Engineer: The target is a BrnT family toxin from Pseudomonadota: MTSPLLTWDEDKNLSNQRKHGLSFEIAARVFIDPFHLSVQDRIEDGEQRWQTVGQIDGLAVVLVAHTFTEEGPLDEPVEVIRIISARPATRKERKRYEEG

The starting design is a nanobody: EVQLVESGGGVVQPGGSLRLSCAASGFTFSDFNLYWYRQAAGIERELIASIDNIGITYYVDSVKGRFTISRDNSENTMYLQMNSLRAEDTGLYYCAARAGLGVELPPGGELNYWGQGTLVTVSS

This is the structural model for those sequences.
Amino acid sequence: MTSPLLTWDEDKNLSNQRKHGLSFEIAARVFIDPFHLSVQDRIEDGEQRWQTVGQIDGLAVVLVAHTFTEEGPLDEPVEVIRIISARPATRKERKRYEEG
Amino acid sequence: EVQLVESGGGVVQPGGSLRLSCAASGFTFSDFNLYWYRQAAGIERELIASIDNIGITYYVDSVKGRFTISRDNSENTMYLQMNSLRAEDTGLYYCAARAGLGVELPPGGELNYWGQGTLVTVSS
């Protein structure tokens, strides 16, 4: 079990930058934060949907909505995270992150 | 009652291997992120590896490629496989657990739990 492959829809990445000022390239750094917190919020169309709260570069706390799937050959499956959206964490989300 | 119990520590020569275990009880194991910390004498405890509730792992640079963290949710146990051990790996190894984002804690539950540690000595 190692680092998953990160992917996303580039049109959604550009839209997210316009709306939140946050690129998916930068948002992906939450997964390097060993103290990030995640919850699966639902399964939709056979895909696990997750929310992950974490700190980017030791400074900003963000929330990333993403999927989690296993892909690839049967004997070497690859875990894949697809980023759907990313935004600054709310006050409640930051408090939860900091209290844990 | 919550417990995290480390085992598998011992004395080993440089270049040797050890496998640590952290057996958990008293909470919903699959909902927690899990951590190995190391404390050398006279130094503050440091994070060395983690595995979250999705399965994403993290390692500090000094252990990458030598240590492997894993979890078995069916056995409520986390492991640390330590290979190519060096003298500077000597220390007390703690497991820790941190509740995931949406966890509902039972009465008296906490967001973080700690084990008591298992000693690893790498002796030349």

How does it sit on the toxin?

Analyst: The complexes are modeled, so structures and binding outcomes alike are predictions, not measurements. Numbering runs sequentially along each chain, without an antibody scheme.

Binder N33, Y35, L47, D52 and Y58 gather around the target's P34–H36 loop. In CDR2, N53 and I54 meet the target's strands. In CDR3, L101 lies along target L37–V39, while R98, L111 and N112 reach the target's C-terminal end.

Engineer: In the first round, which way, if any, does L111→Y move binding?

Analyst: Upward, in the prediction, so this variant becomes the reference, the design that further mutations build on. Leucine at this CDR3 position touches target E99, while tyrosine also reaches target R96 and G100. The broader ring probably covers this helix end better.

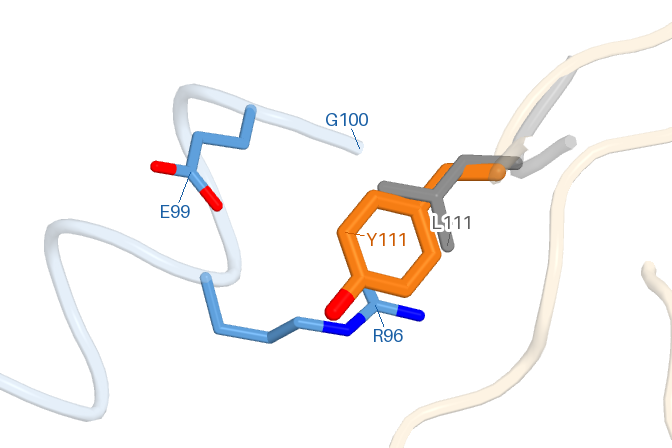
L111→Y is shown with the old side chain gray, the new one orange, and target R96, E99 and G100 blue. In every panel, a dashed line is a polar contact in that particular model; a bond that most other predictions lack is treated as absent in the text.

Engineer: Would swapping the reference for the I56→Q variant improve binding?

Analyst: No, a large predicted setback. In CDR2, glutamine keeps the contact with target P4 and adds a hydrogen bond to the target's F31 backbone. However, binder I54 loses target S38, and binder L101 loses target Q51. The polar group may not repay the disturbed packing.

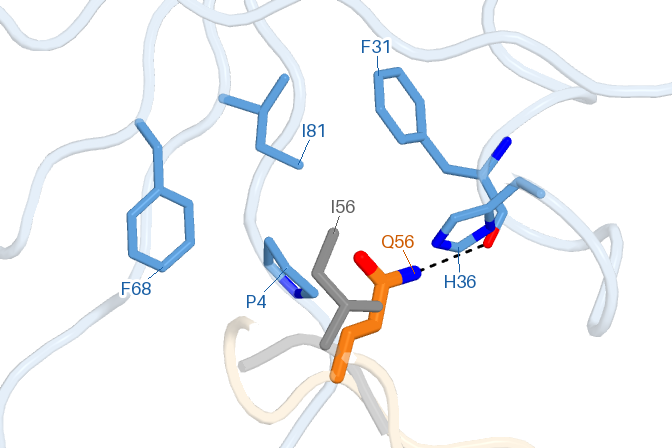
I56→Q is shown with target P4, F31, H36, F68 and I81.

Engineer: Does the nanobody bind better with Y111→W?

Analyst: No, predicted binding is about the same, and tyrosine stays. Tryptophan rests against the same target residues, R96, E99 and G100, suggesting that either aromatic ring covers the patch adequately.

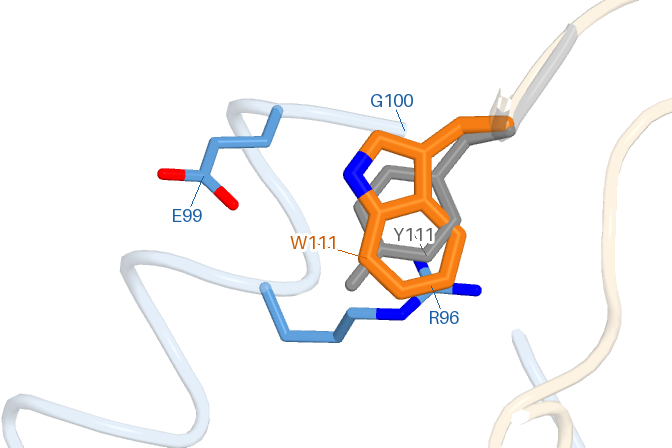
Y111→W appears beside target R96, E99 and G100.

Engineer: Is N112→V likely to harm binding?

Analyst: Yes, severe harm is predicted. This CDR3 asparagine hydrogen-bonds to the backbone of target G100, which valine's side chain cannot do. The variant has no reliable placement on the target, so the missing bond is only a plausible cause.

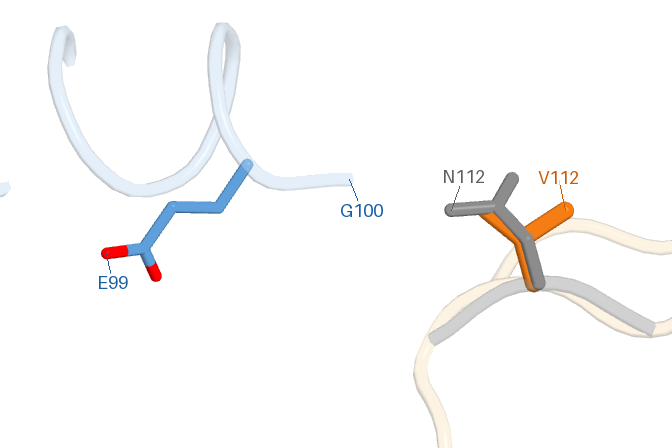
N112→V is overlaid on the reference pose near target E99 and G100.

Engineer: Does I54→W make the binder stick better?

Analyst: No, it makes modeled binding far worse. Isoleucine in CDR2 lies against target S38, W50 and F68. Tryptophan keeps those and adds target F31, H66 and I81, but binder L101 loses target Q51. The bulky, rigid ring may shift the surrounding interface despite touching more of it.

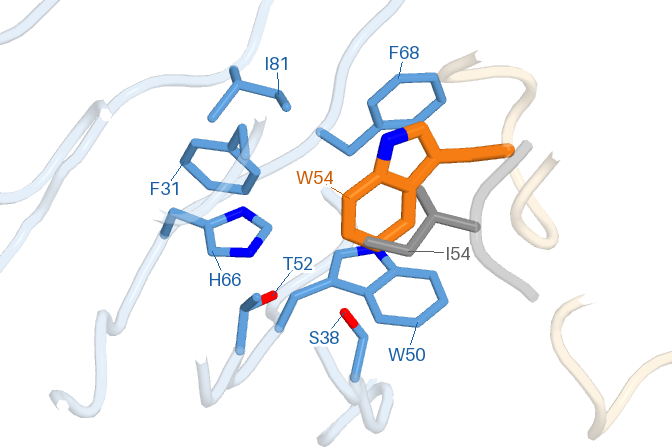
I54→W is shown among target F31, S38, W50, H66, F68 and I81.

Engineer: In what direction does G108→P move binding?

Analyst: Downward, by prediction. Neither residue holds a steady contact with the target, so the contacts do not explain it. Proline might restrict a backbone shape that CDR3 needs.

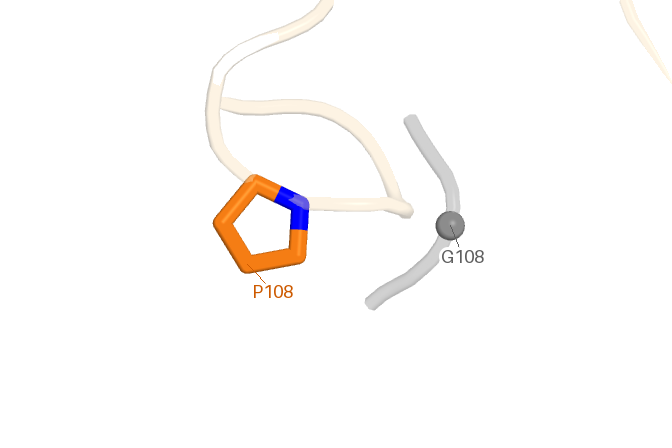
G108→P is shown with the old binder laid onto the new pose and no target residue close enough to draw.

Engineer: Would the Y111→D variant improve on the reference?

Analyst: No, it is a major computed setback. Tyrosine covers target R96, E99 and G100, whereas the aspartate variant has no dependable pose. Losing the ring and bringing negative charge near target E99 could both contribute.

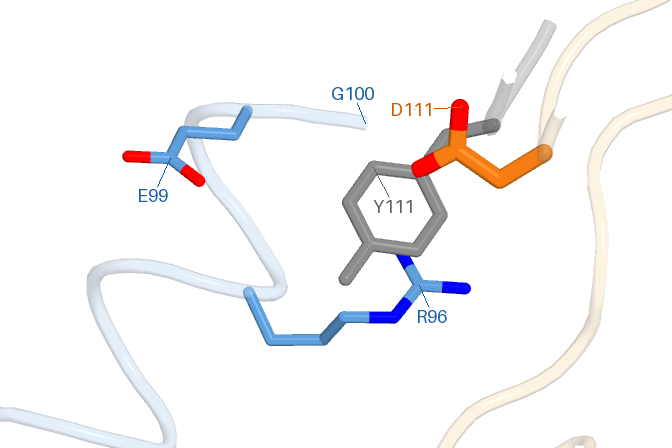
Y111→D is drawn with target R96, E99 and G100.

Engineer: Is binding better with R98→M?

Analyst: No, it is predicted to be far worse. This CDR3 arginine hydrogen-bonds to the backbones of target F35, Y97 and G100 and packs against target L37 and G100. Methionine offers length without those hydrogen-bond donors, which may be why the variant cannot be placed with confidence.

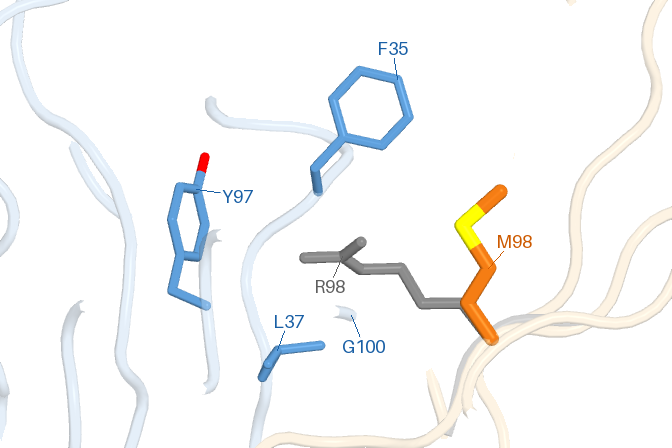
R98→M is overlaid on the reference pose with target F35, L37, Y97 and G100.

Engineer: Is G102→I likely to be harmful?

Analyst: Yes, it is expected to be very harmful. This CDR3 glycine only grazes target S38 and V39, and isoleucine makes no lasting contact. Binder L101 loses target Q51, binder Y111 loses target G100, and binder R98 comes close to the likewise positive target R96. A branched side chain here seems to distort the loop.

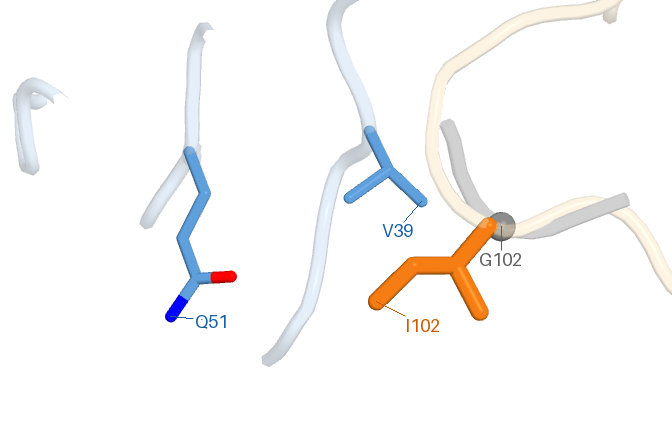
G102→I appears near target V39 and Q51.

Engineer: Does I56→V give a better hold on the target?

Analyst: No, predicted binding gets worse. Both side chains touch target P4, so the contacts leave the loss unexplained. The smaller valine may fill the space less fully.

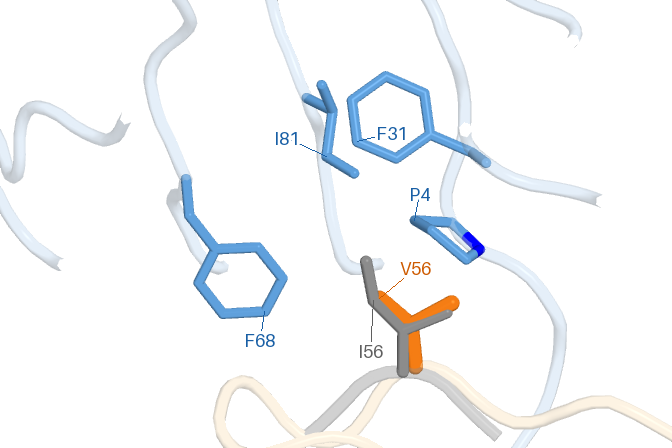
I56→V is shown with target P4, F31, F68 and I81.

Engineer: Which way does N53→D shift binding?

Analyst: Sharply downward, in the prediction. This CDR2 asparagine rests on target S38 and hydrogen-bonds to its backbone, while the aspartate variant yields no trustworthy pose. Aspartate lacks the amide donor, and its charge is probably costly to bury.

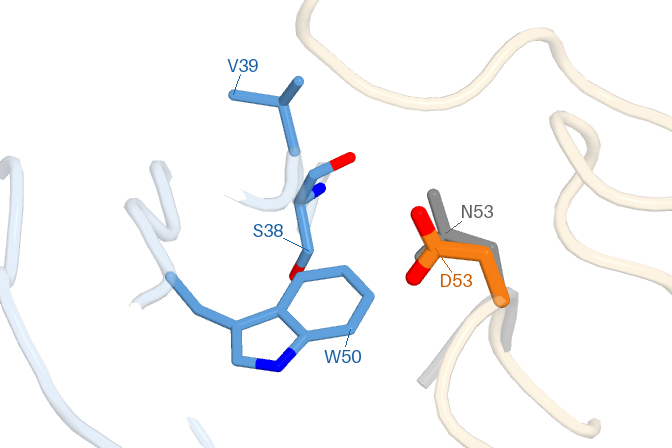
N53→D is overlaid on the reference pose beside target S38, V39 and W50.

Engineer: Would trading the reference for the N53→M variant help?

Analyst: Yes, a predicted improvement, and it becomes the reference, with Y111 retained. Methionine gives up the hydrogen bond but packs against target W50 as well as S38. Binder I54 loses target S38 and binder L101 loses target Q51, so those losses alone need not be damaging. A flexible, nonpolar chain against the tryptophan ring apparently outweighs them.

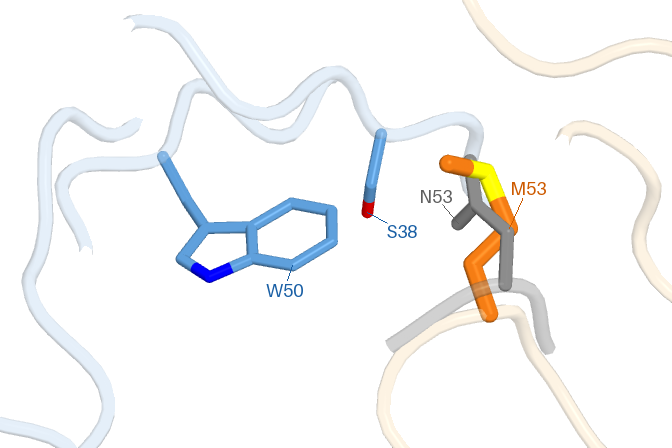
N53→M is drawn with target S38 and W50.

Engineer: Does the design bind better with L101→F?

Analyst: No, far worse as modeled. Phenylalanine keeps leucine's packing on target L37, S38, V39 and V53 and the backbone bond to S38, and it also reaches target E93 and R96. But binder M53 loses target S38, and binder R98 approaches the like-charged target R96. The ring may be too large to fit without displacing its neighbors.

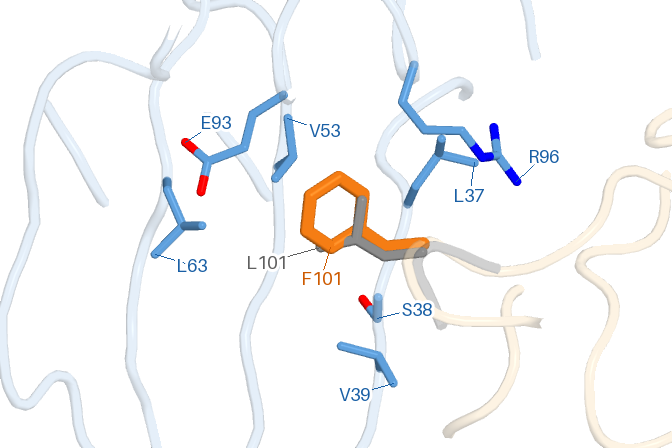
L101→F is shown among target L37, S38, V39, V53, E93 and R96.

Engineer: Is R98→I likely to hurt?

Analyst: Yes, the predicted loss is large. No convincing pose emerges, and isoleucine cannot supply arginine's bonds to the backbones of target F35, Y97 and G100. Together with the methionine round, this suggests that nonpolar packing cannot replace them.

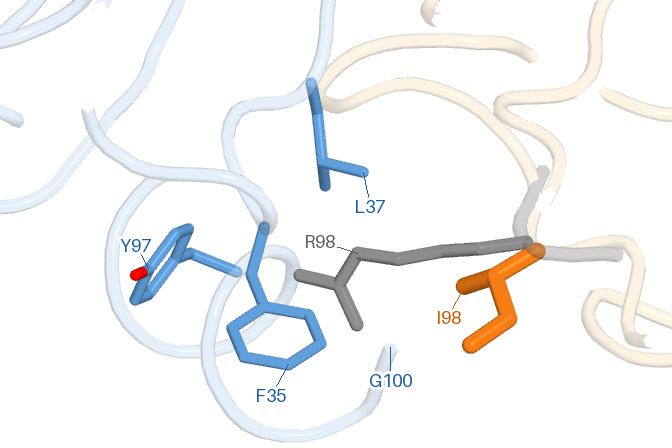
R98→I is overlaid on the reference pose with target F35, L37, Y97 and G100.

Engineer: Does I54→M make the nanobody stick better?

Analyst: Yes, it improves computed binding and joins Y111 and M53 in the reference. Methionine keeps the contacts with target W50 and F68 and adds target H66. Tryptophan also reaches H66, so the gain probably depends on a slim, flexible chain adapting to these aromatic residues.

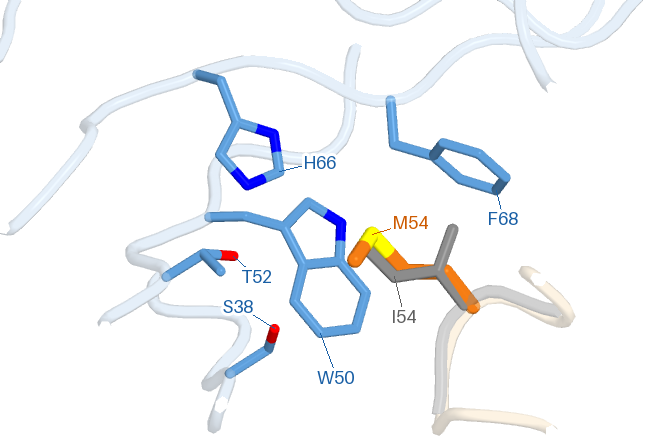
I54→M appears with target S38, W50, T52, H66 and F68.

Engineer: In what direction, if any, does Y59→F move binding?

Analyst: Predicted binding stays put, and the reference keeps tyrosine. This CDR2 residue just brushes target M1, and phenylalanine has no persistent contact, so the hydroxyl appears to matter little.

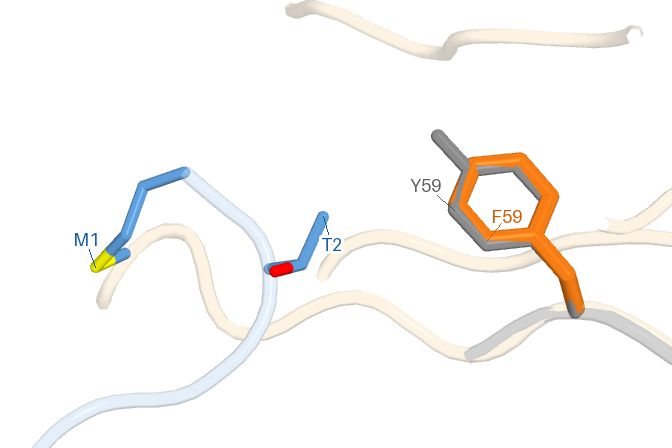
Y59→F is shown near target M1 and T2.

Engineer: Which design ranks best overall?

Analyst: The one carrying L111→Y, N53→M and I54→M. It has a confidently modeled interface and is predicted to bind far better than the start: EVQLVESGGGVVQPGGSLRLSCAASGFTFSDFNLYWYRQAAGIERELIASIDMMGITYYVDSVKGRFTISRDNSENTMYLQMNSLRAEDTGLYYCAARAGLGVELPPGGEYNYWGQGTLVTVSS

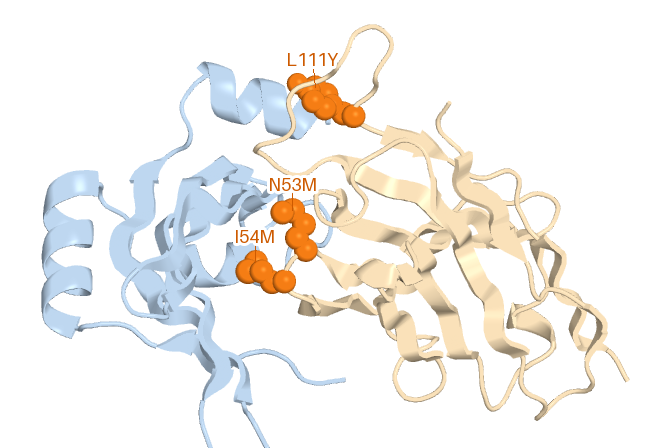
The whole final complex shows the target pale blue, the binder pale orange, and the side chains that differ from the start as orange spheres.

Engineer: What does this target want from a binder?

Analyst: The predictions favor hydrogen bonds to the target's exposed backbone, supported by well-sized packing. In CDR3, that means arginine at 98 and asparagine at 112 for the bonds, leucine at 101 along the target strand, and tyrosine or tryptophan at 111 over the target's C-terminal end. In CDR2, they favor flexible methionines at 53 and 54 against the target's aromatic patch of W50, H66 and F68, with isoleucine at 56. Binder N33, Y35, L47, D52 and Y58 also hold the target's P34–H36 loop, though no round tests them.

The predictions disfavor aspartate at binder positions 53 and 111, the nonpolar replacements tried at 98 and 112, large rings at 54 and 101, and glutamine or valine at 56. They also favor keeping the binder's glycines at 102 and 108, even though these make little or no contact with the target.